Student: How can a binder grip a site where greasy side chains lie beside charged groups and exposed backbone? The target is a PsbP C-terminal domain-containing protein from unclassified Deltaproteobacteria: MFLVVVAVLASSPARAGSTKDGVYLSNHGYQITPPLSWTAVDGSNRGLYSETLPPSLLKADTKAYDVLFFDAELPPAGDGPAELQDSLMVMVIPSKGKAGDDASVIFKESTEAFAKGIVAAMKPHLEKLFSNVESKSAVAGKHGAIDTIDLLWGVAGEGGSNEGFILQTIIPGPEYTLLVTCSLGKARYEERKDACVAAVDSVKLNP

The starting nanobody, numbered sequentially rather than by an antibody scheme, is: QVQLVESGGGLVQPGRSLRLSCAASGYISSINALAWYRQAPGKQRELVASIFLGAFLNYADSVKGRFTISRDNGKNTVYLQMNSLKPEDTAVYYCNVPTLDYWGQGTQVTVSS

Backbone model:
């Protein structure tokens, strides 16, 4: 009796997207093509991957990301290699009902001071996860017709654990800003960095 | 040129609250970080709080749990709610847009018996 009532009340989140022909179609209206063969995780299936997701994502509110793609063939971080686990996360940052950020700001403000300011704003949040965080670059980027801020970080945990690189792309749009965070273990970075870039290049904000 | 104007400072007793406001004269995109700094006499200016993309909040350890930064995008305004004020919070508080290196002129906060 009570199990049936609980099951009916515990419906799936309304924000879940779908995949068609390898393209993730978000309910926020953007689309992205993830790296080949990476597994999509969102509100509709996150419980199926609770043992394979990074601990930070297991503890995060389901609202921390819209979708995560990860290489399910890699071992879980707690039992696996000393390197960072390969994943790509999309976070949606709403504009709270106002016209969103103007991408033209990125190109007008693409100076050394602007880059330093963005790095300073983001670095403390990475330092919550890693004991060693180094900004490798911070530049204005362009992915197709989309203006972006592209950040590259070298990261490592205590004693060199979870060593790797993080490629972050800030994509300002009229309704929301996307933050795309691609994480690659050190040994796979040179092989896989172009797959992260290709995923960002595939983003369409309102197809 | 965007100007930043702080307000809401004053003299208060320990344990009380103040809310600082920083009004910008023009639009500041959400991809810009917004921050509060403070400088006590004879000390270096220090970061108090910052907000980035509306989701990434950072606080100095000395104010964590007592101070709250927030932003009203519709009004181009950033706030600092300061609760449980202590004498060591006495300083000039500055609003700052680190990504544009814009600074306000500051507002004095004095916490004294």
């Amino acid at each position: 009796m009570f199990l049936v009532v609980v099951a009916v009340l515990a419906s799936s989140p309304a924000r879940a997207g779908s995949t068609k022909d390898g393209v993730y179609l978000s309910n926020h209206g953007y689309q992205i093509t993830p790296p080949l063969s990476w597994t999509a995780v969102d509100g509709s299936n996150r419980g199926l991957y609770s043992e394979t997701l990074p601990p930070s994502l297991l503890k995060a509110d389901t609202k921390a990301y819209d979708v995560l793609f990860f290489d399910a063939e890699l071992p879980p971080a707690g039992d696996g290699p000393a390197e960072l686990q390969d994943s790509l996360m999309v976070m949606v940052i709403p504009s709270k009902g106002k016209a969103g950020d103007d991408a033209s700001v990125i190109f007008k403000e693409s100076t050394e001071a602007f880059a330093k300011g963005i790095v300073a704003a983001m670095k403390p949040h990475l330092e919550k996860l890693f004991s060693n965080v180094e900004s490798k670059s911070a530049v204005a980027g362009k992915h197709g017709a989309i203006d972006t801020i592209d950040l590259l970080w070298g990261v490592a945990g205590e004693g060199g654990s979870n060593e790797g690189f993080i490629l972050q792309t800030i994509i300002p749009g009229p309704e929301y800003t996307l933050l795309v965070t691609c994480s690659l273990g050190k040994a796979r970075y040179e092989e896989r960095k172009d797959a992260c870039v290709a995923a960002v290049d595939s983003v369409k904000l309102n197809p | 040129q965007v100007q930043l104007v702080e307000s809401g400072g004053g003299l208060v007793q320990p344990g009380r609250s103040l809310r600082l406001s920083c009004a910008a004269s023009g639009y500041i995109s959400s991809i810009n970080a917004l921050a509060w700094y403070r400088q006590a006499p004879g000390k270096q200016r220090e970061l108090v709080a910052s907000i980035f993309l509306g989701a990434f909040l950072n606080y100095a350890d000395s104010v964590k749990g007592r101070f709250t930064i927030s932003r009203d995008n519709g009004k181009n305004t950033v706030y600092l709610q300061m609760n449980s004020l202590k004498p060591e919070d006495t300083a000039v508080y500055y609003c700052n847009v680190p990504t544009l290196d814009y600074w306000g002129q500051g507002t004095q906060v004095t916490v004294s018996s």

Tutor: It must cover nonpolar surface without stranding polar groups away from water. All structures and outcomes here are computed predictions, not measurements.

Student: What does arginine in place of the binder's Ser30, in CDR1, do?

Tutor: It gives a better predicted binder, which becomes the parent, the design that further replacements build on. Serine hydrogen-bonds to target Asp101. The longer, positive arginine instead forms a salt bridge with target Asp102 and hydrogen-bonds to Ser95 and the backbone of Pro172 and Gly173. Its reach and charge seem to suit this polar patch.

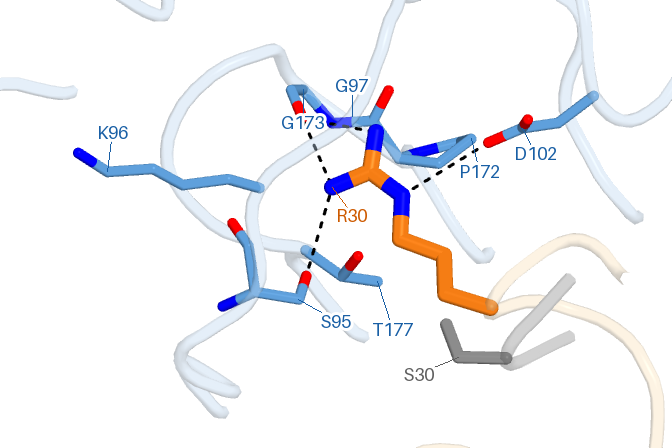
Arginine (orange) in place of Ser30 (gray), with target residues in blue, including Ser95, Asp102 and Gly173. Here and below, any dashes link polar atoms that lie close in one sampled model; some don't hold up in repeat predictions, and the text doesn't count them.

Student: And phenylalanine in place of Leu53, in CDR2?

Tutor: That design is far less likely to bind, by the model. Leucine rests against target Ile93 and Ile170. The variant cannot be placed reliably, so crowding by the ring is only a guess.

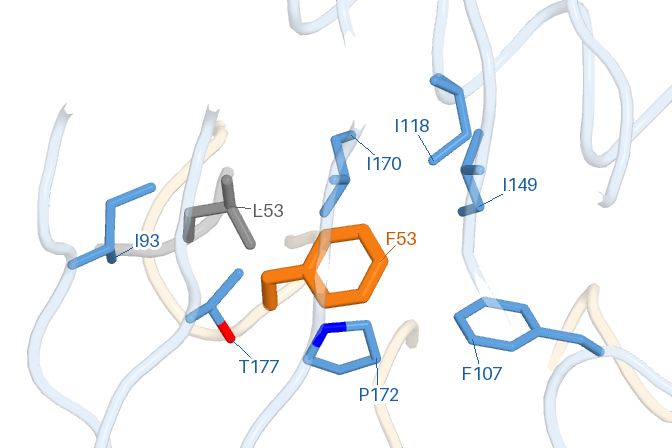
Phenylalanine in place of Leu53, with target Ile93 and Ile170.

Student: What about leucine in place of Ile31, in CDR1?

Tutor: This step scores above the parent and is carried forward. Leucine keeps isoleucine's contacts with target Asp102, Ile106 and Pro172 but gives up Ala103, Phe114 and Ile149, and binder Arg30 loses its hydrogen bond to target Pro172. The contacts don't explain the gain; perhaps branching farther from the backbone fits more comfortably.

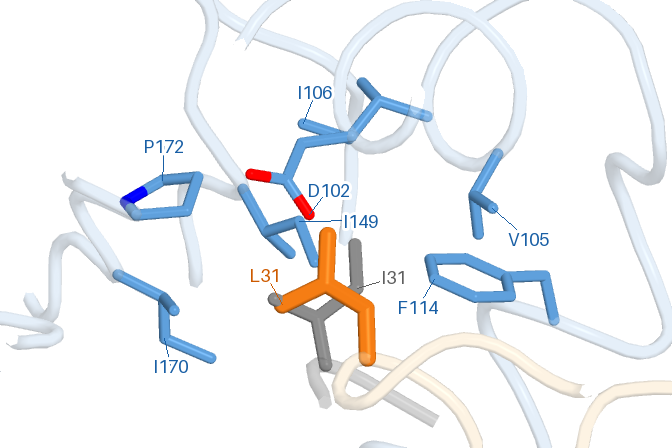
Leucine in place of Ile31, with target Asp102, Ile106 and Pro172.

Student: Asparagine in place of Arg30?

Tutor: It is predicted to destabilize the complex. Asparagine still hydrogen-bonds to target Ser95, but the Asp102 salt bridge and the bonds to Gly173 and Thr177 disappear. A short, neutral amide probably cannot span those partners.

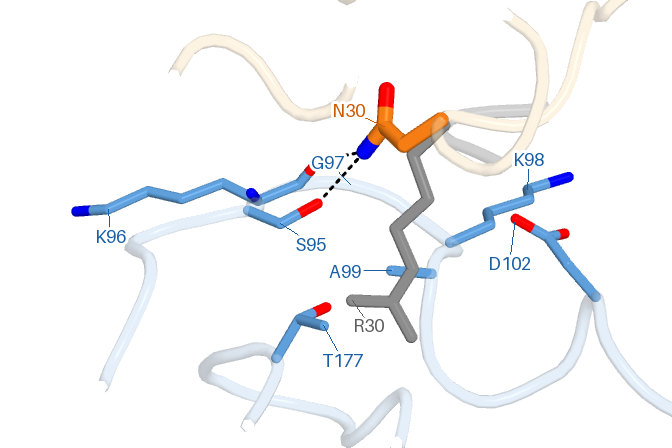
Asparagine in place of Arg30, with target Ser95, Asp102 and Thr177.

Student: How does methionine fare in place of Phe56, in CDR2?

Tutor: It scores below the parent. Methionine meets target Met122, His125 and Leu179, as the ring does, and adds Ile93. However, binder Ala55 leaves that isoleucine, binder Arg30 loses its salt bridge, and binder Leu57 loses its backbone bond to target His125. A rigid ring may hold the interface in register better than a flexible chain.

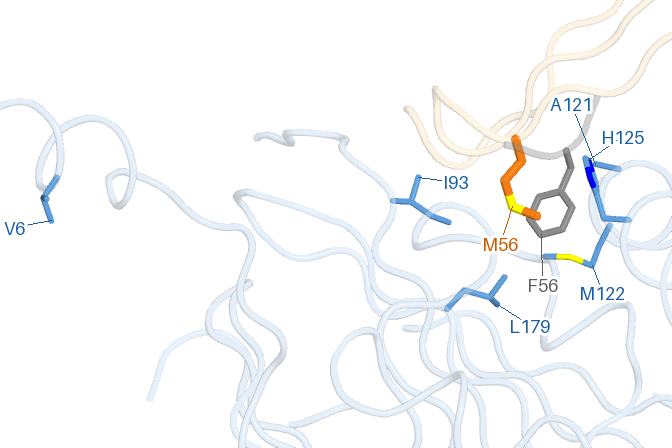
Methionine in place of Phe56, with target Ile93, Met122, His125 and Leu179.

Student: And tryptophan in place of Phe52, in the same loop?

Tutor: The result is a far poorer predicted binder. Phenylalanine nestles among target Ile118, Ala121, Met122 and Ile170. Tryptophan trades the last two for Phe114 and Gly117, while binder Asn58 loses its hold on target Ala121, Pro124 and His125. The larger ring probably cannot take the same seat and displaces the loop.

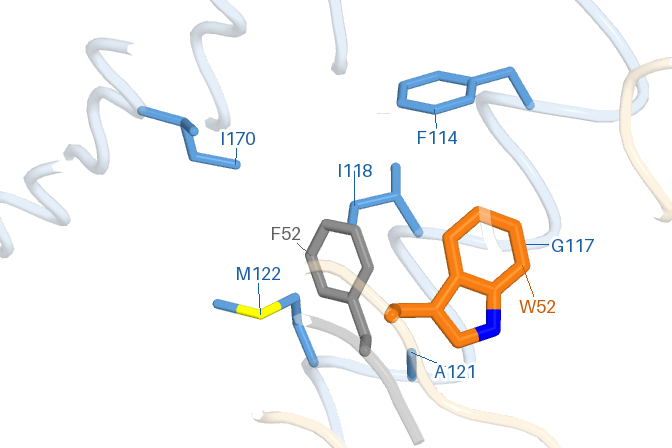
Tryptophan in place of Phe52, with target Phe114, Ile118, Met122 and Ile170.

Student: What happens with glutamine in place of Pro98, in CDR3?

Tutor: It scores level with the parent, so proline stays. Both residues only graze target Ala113 and Gly117. Glutamine also brushes target Ala120, and binder Tyr27 settles against target Asp101, to no evident benefit.

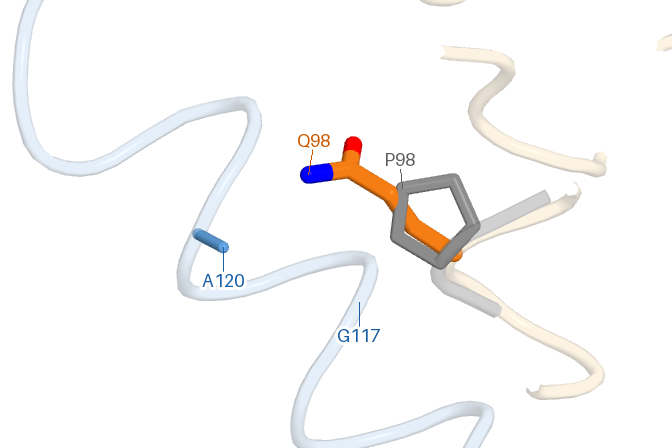
Glutamine in place of Pro98, with target Gly117 and Ala120.

Student: Glycine in place of Leu31?

Tutor: By the model, this variant is less likely to bind. Leucine's packing against target Asp102, Ile106 and Pro172 gives way to faint contact with Phe107, Ile118 and Ile149. Removing the side chain presumably leaves a gap and loosens the loop.

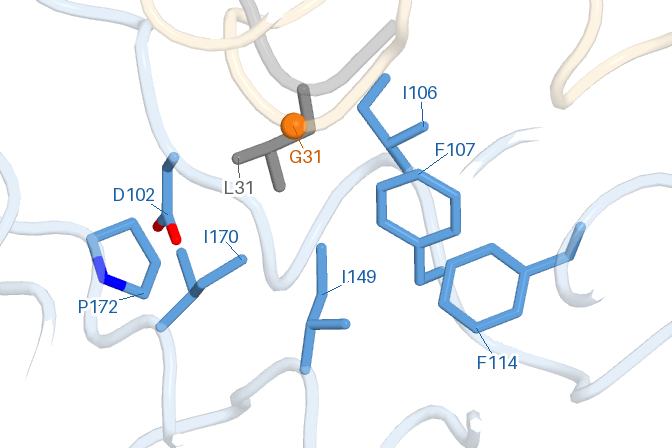
Glycine in place of Leu31, with target Asp102, Ile106 and Pro172.

Student: How about aspartate in place of Tyr27, in CDR1?

Tutor: It is predicted to destabilize the complex greatly. Tyrosine only skims target Asp101, and aspartate only skims target Lys98, so the contacts don't account for so large an effect. Repulsion from the target's Asp101 and Asp102 is one possibility, an altered loop shape another.

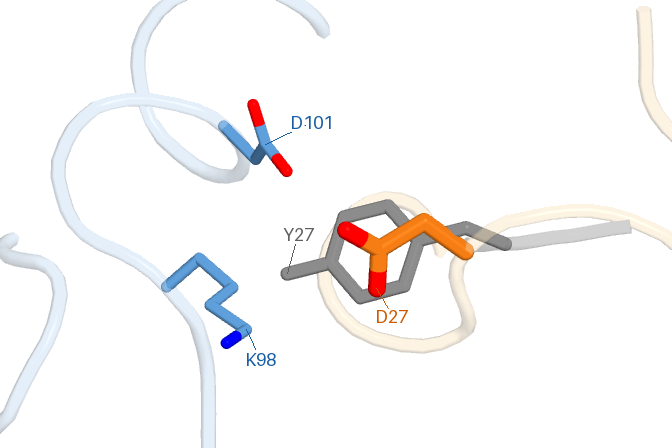
Aspartate in place of Tyr27, with the old binder laid onto the new pose beside target Lys98 and Asp101.

Student: And leucine in place of Phe56?

Tutor: That makes a poorer predicted binder. Leucine retains target Met122 and His125 but misses Leu179. Binder Leu57 and Asn58 also lose their hydrogen bonds to the target. As with methionine, being hydrophobic seems insufficient, and the ring may support its neighbours' polar contacts.

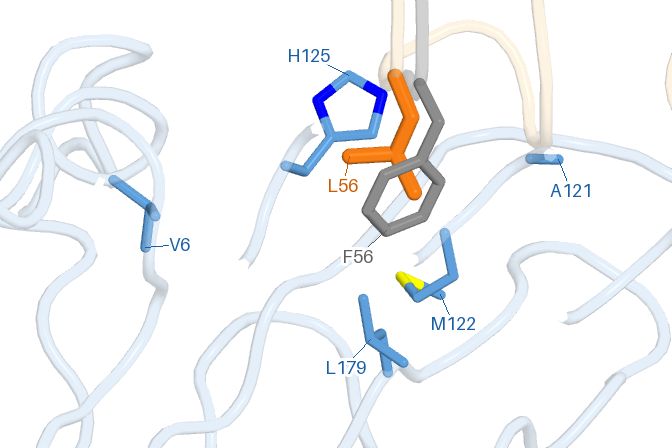
Leucine in place of Phe56, with target Met122, His125 and Leu179.

Student: What does aspartate do in place of Thr99, in CDR3?

Tutor: It scores far below the parent. Threonine lies against target Phe114 and Gly117, with a hydrogen bond between its backbone and that of Phe114. Aspartate loses the bond and hardly meets that helix. A carboxylate is costly to strip of water, and this nonpolar surface probably offers nothing in return.

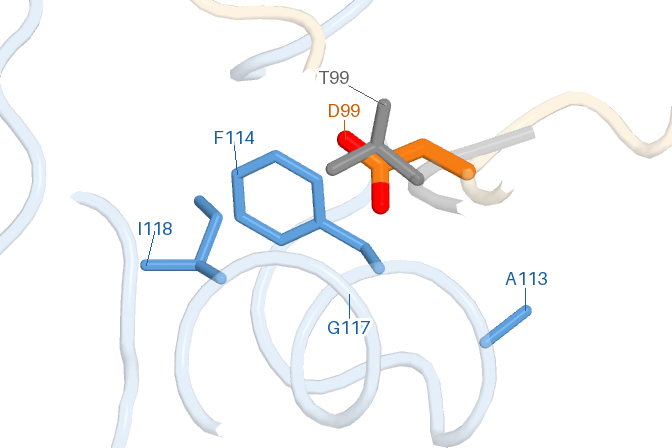
Aspartate in place of Thr99, with target Phe114, Gly117 and Ile118.

Student: Proline in place of Leu57, in CDR2?

Tutor: The design becomes less likely to bind, by the model. The backbone bond to target His125 survives, and binder Phe56 and Arg30 even gain contacts, so the interface gives no clear reason. Proline may strain the binder's own backbone.

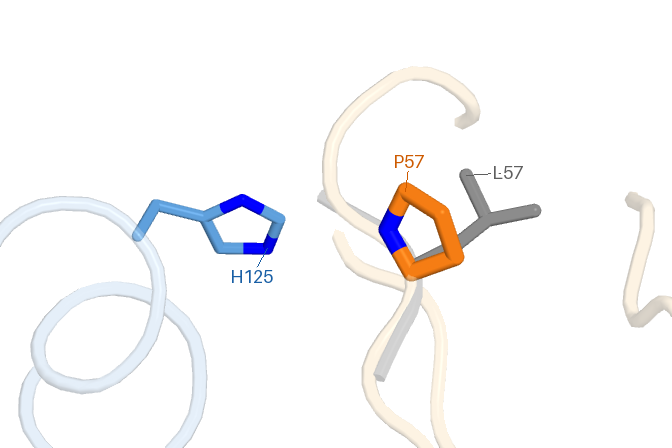
Proline in place of Leu57, with target His125.

Student: What about serine in place of Thr99?

Tutor: This step scores below the parent. Serine still touches target Phe114 and finds a hydrogen bond to Glu109, but loses the Gly117 contact and the backbone bond to Phe114. Threonine's methyl group may help seat the loop against the helix.

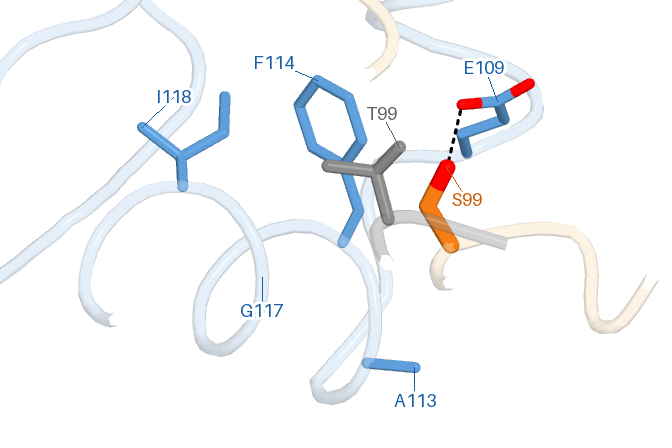
Serine in place of Thr99, with target Glu109, Phe114 and Gly117.

Student: And leucine in place of Asn32, in CDR1?

Tutor: The replacement is predicted to destabilize the complex. Leucine presses against target Val105 and Phe114, which asparagine scarcely reaches, so the contacts leave the loss unexplained. Asparagine may help shape the loop.

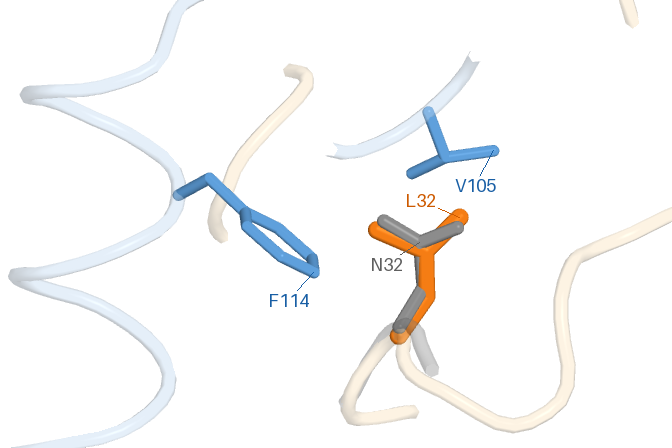
Leucine in place of Asn32, with target Val105 and Phe114.

Student: Leucine in place of Phe52?

Tutor: That is a poorer predicted binder. Leucine keeps target Ala121 and Met122 but loses Ile118 and Ile170. In CDR1, Arg30 loses its salt bridge and Leu31 parts from target Asp102 and Ile106. Taken with tryptophan, this suggests a space sized for phenylalanine.

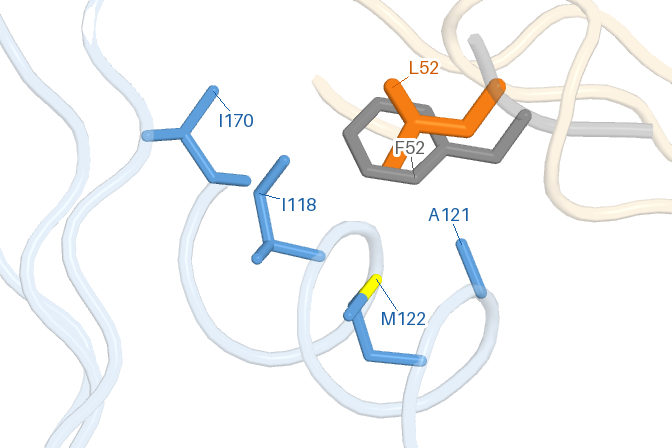
Leucine in place of Phe52, with target Ile118, Ala121, Met122 and Ile170.

Student: How does phenylalanine fare in place of Ser29, in CDR1?

Tutor: It scores below the parent. Serine sits against target Val105, whereas the ring lies against Asp101. Perhaps it is too bulky for serine's spot and ends up beside a charged group that suits it poorly.

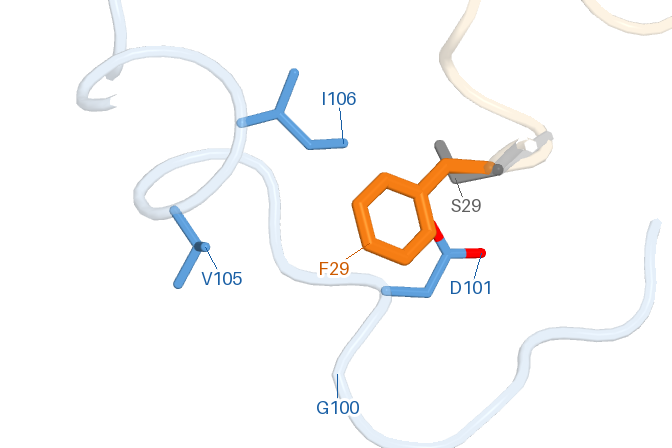
Phenylalanine in place of Ser29, with target Asp101 and Val105.

Student: And arginine in place of Thr99?

Tutor: By the model, it is far less likely to bind. No trustworthy arrangement of the complex emerges, so its contacts are unknown. A long, charged side chain plausibly cannot fit where threonine approaches target Phe114 and Gly117.

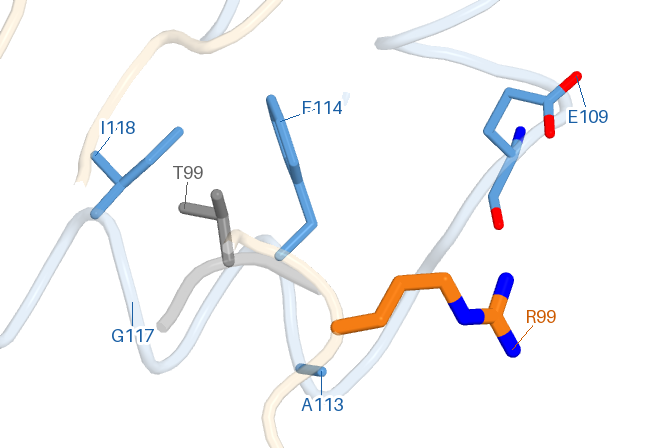
Arginine in place of Thr99, with the variant laid onto the parent's pose beside target Phe114 and Gly117.

Student: Which design comes out best overall?

Tutor: The one with arginine in place of Ser30 and leucine in place of Ile31. It is a far better predicted binder than the start, with a confidently modelled interface: QVQLVESGGGLVQPGRSLRLSCAASGYISRLNALAWYRQAPGKQRELVASIFLGAFLNYADSVKGRFTISRDNGKNTVYLQMNSLKPEDTAVYYCNVPTLDYWGQGTQVTVSS

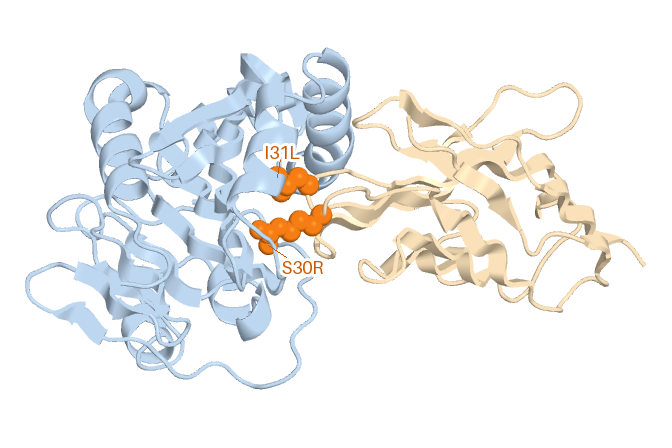
The whole final complex, with the target pale blue, the binder pale orange, and binder Arg30 and Leu31 as orange spheres.

Student: So what does this target want from a binder?

Tutor: In CDR1, the predictions favor a long, positive hydrogen-bond donor at position 30, reaching target Asp102, Ser95 and Gly173, with leucine at 31 against target Ile106 and Pro172. In CDR2 they favor closely fitted hydrophobic side chains: phenylalanine at 52 and 56 and leucine at 53, covering target Ile93, Ile118, Met122, Ile170 and Leu179, while binder Leu57 and Asn58 hydrogen-bond to target His125. In CDR3 they favor small, neutral threonine at 99 against target Phe114 and Gly117.

They weigh most heavily against larger rings at binder positions 52 and 53, either charge at 99, and aspartate at 27. They also disfavor trimming the side chains at 30, 31, 52, 56 or 99, proline at 57, and greasy bulk at 29 or 32. In these predictions, fit appears to matter more than added contact.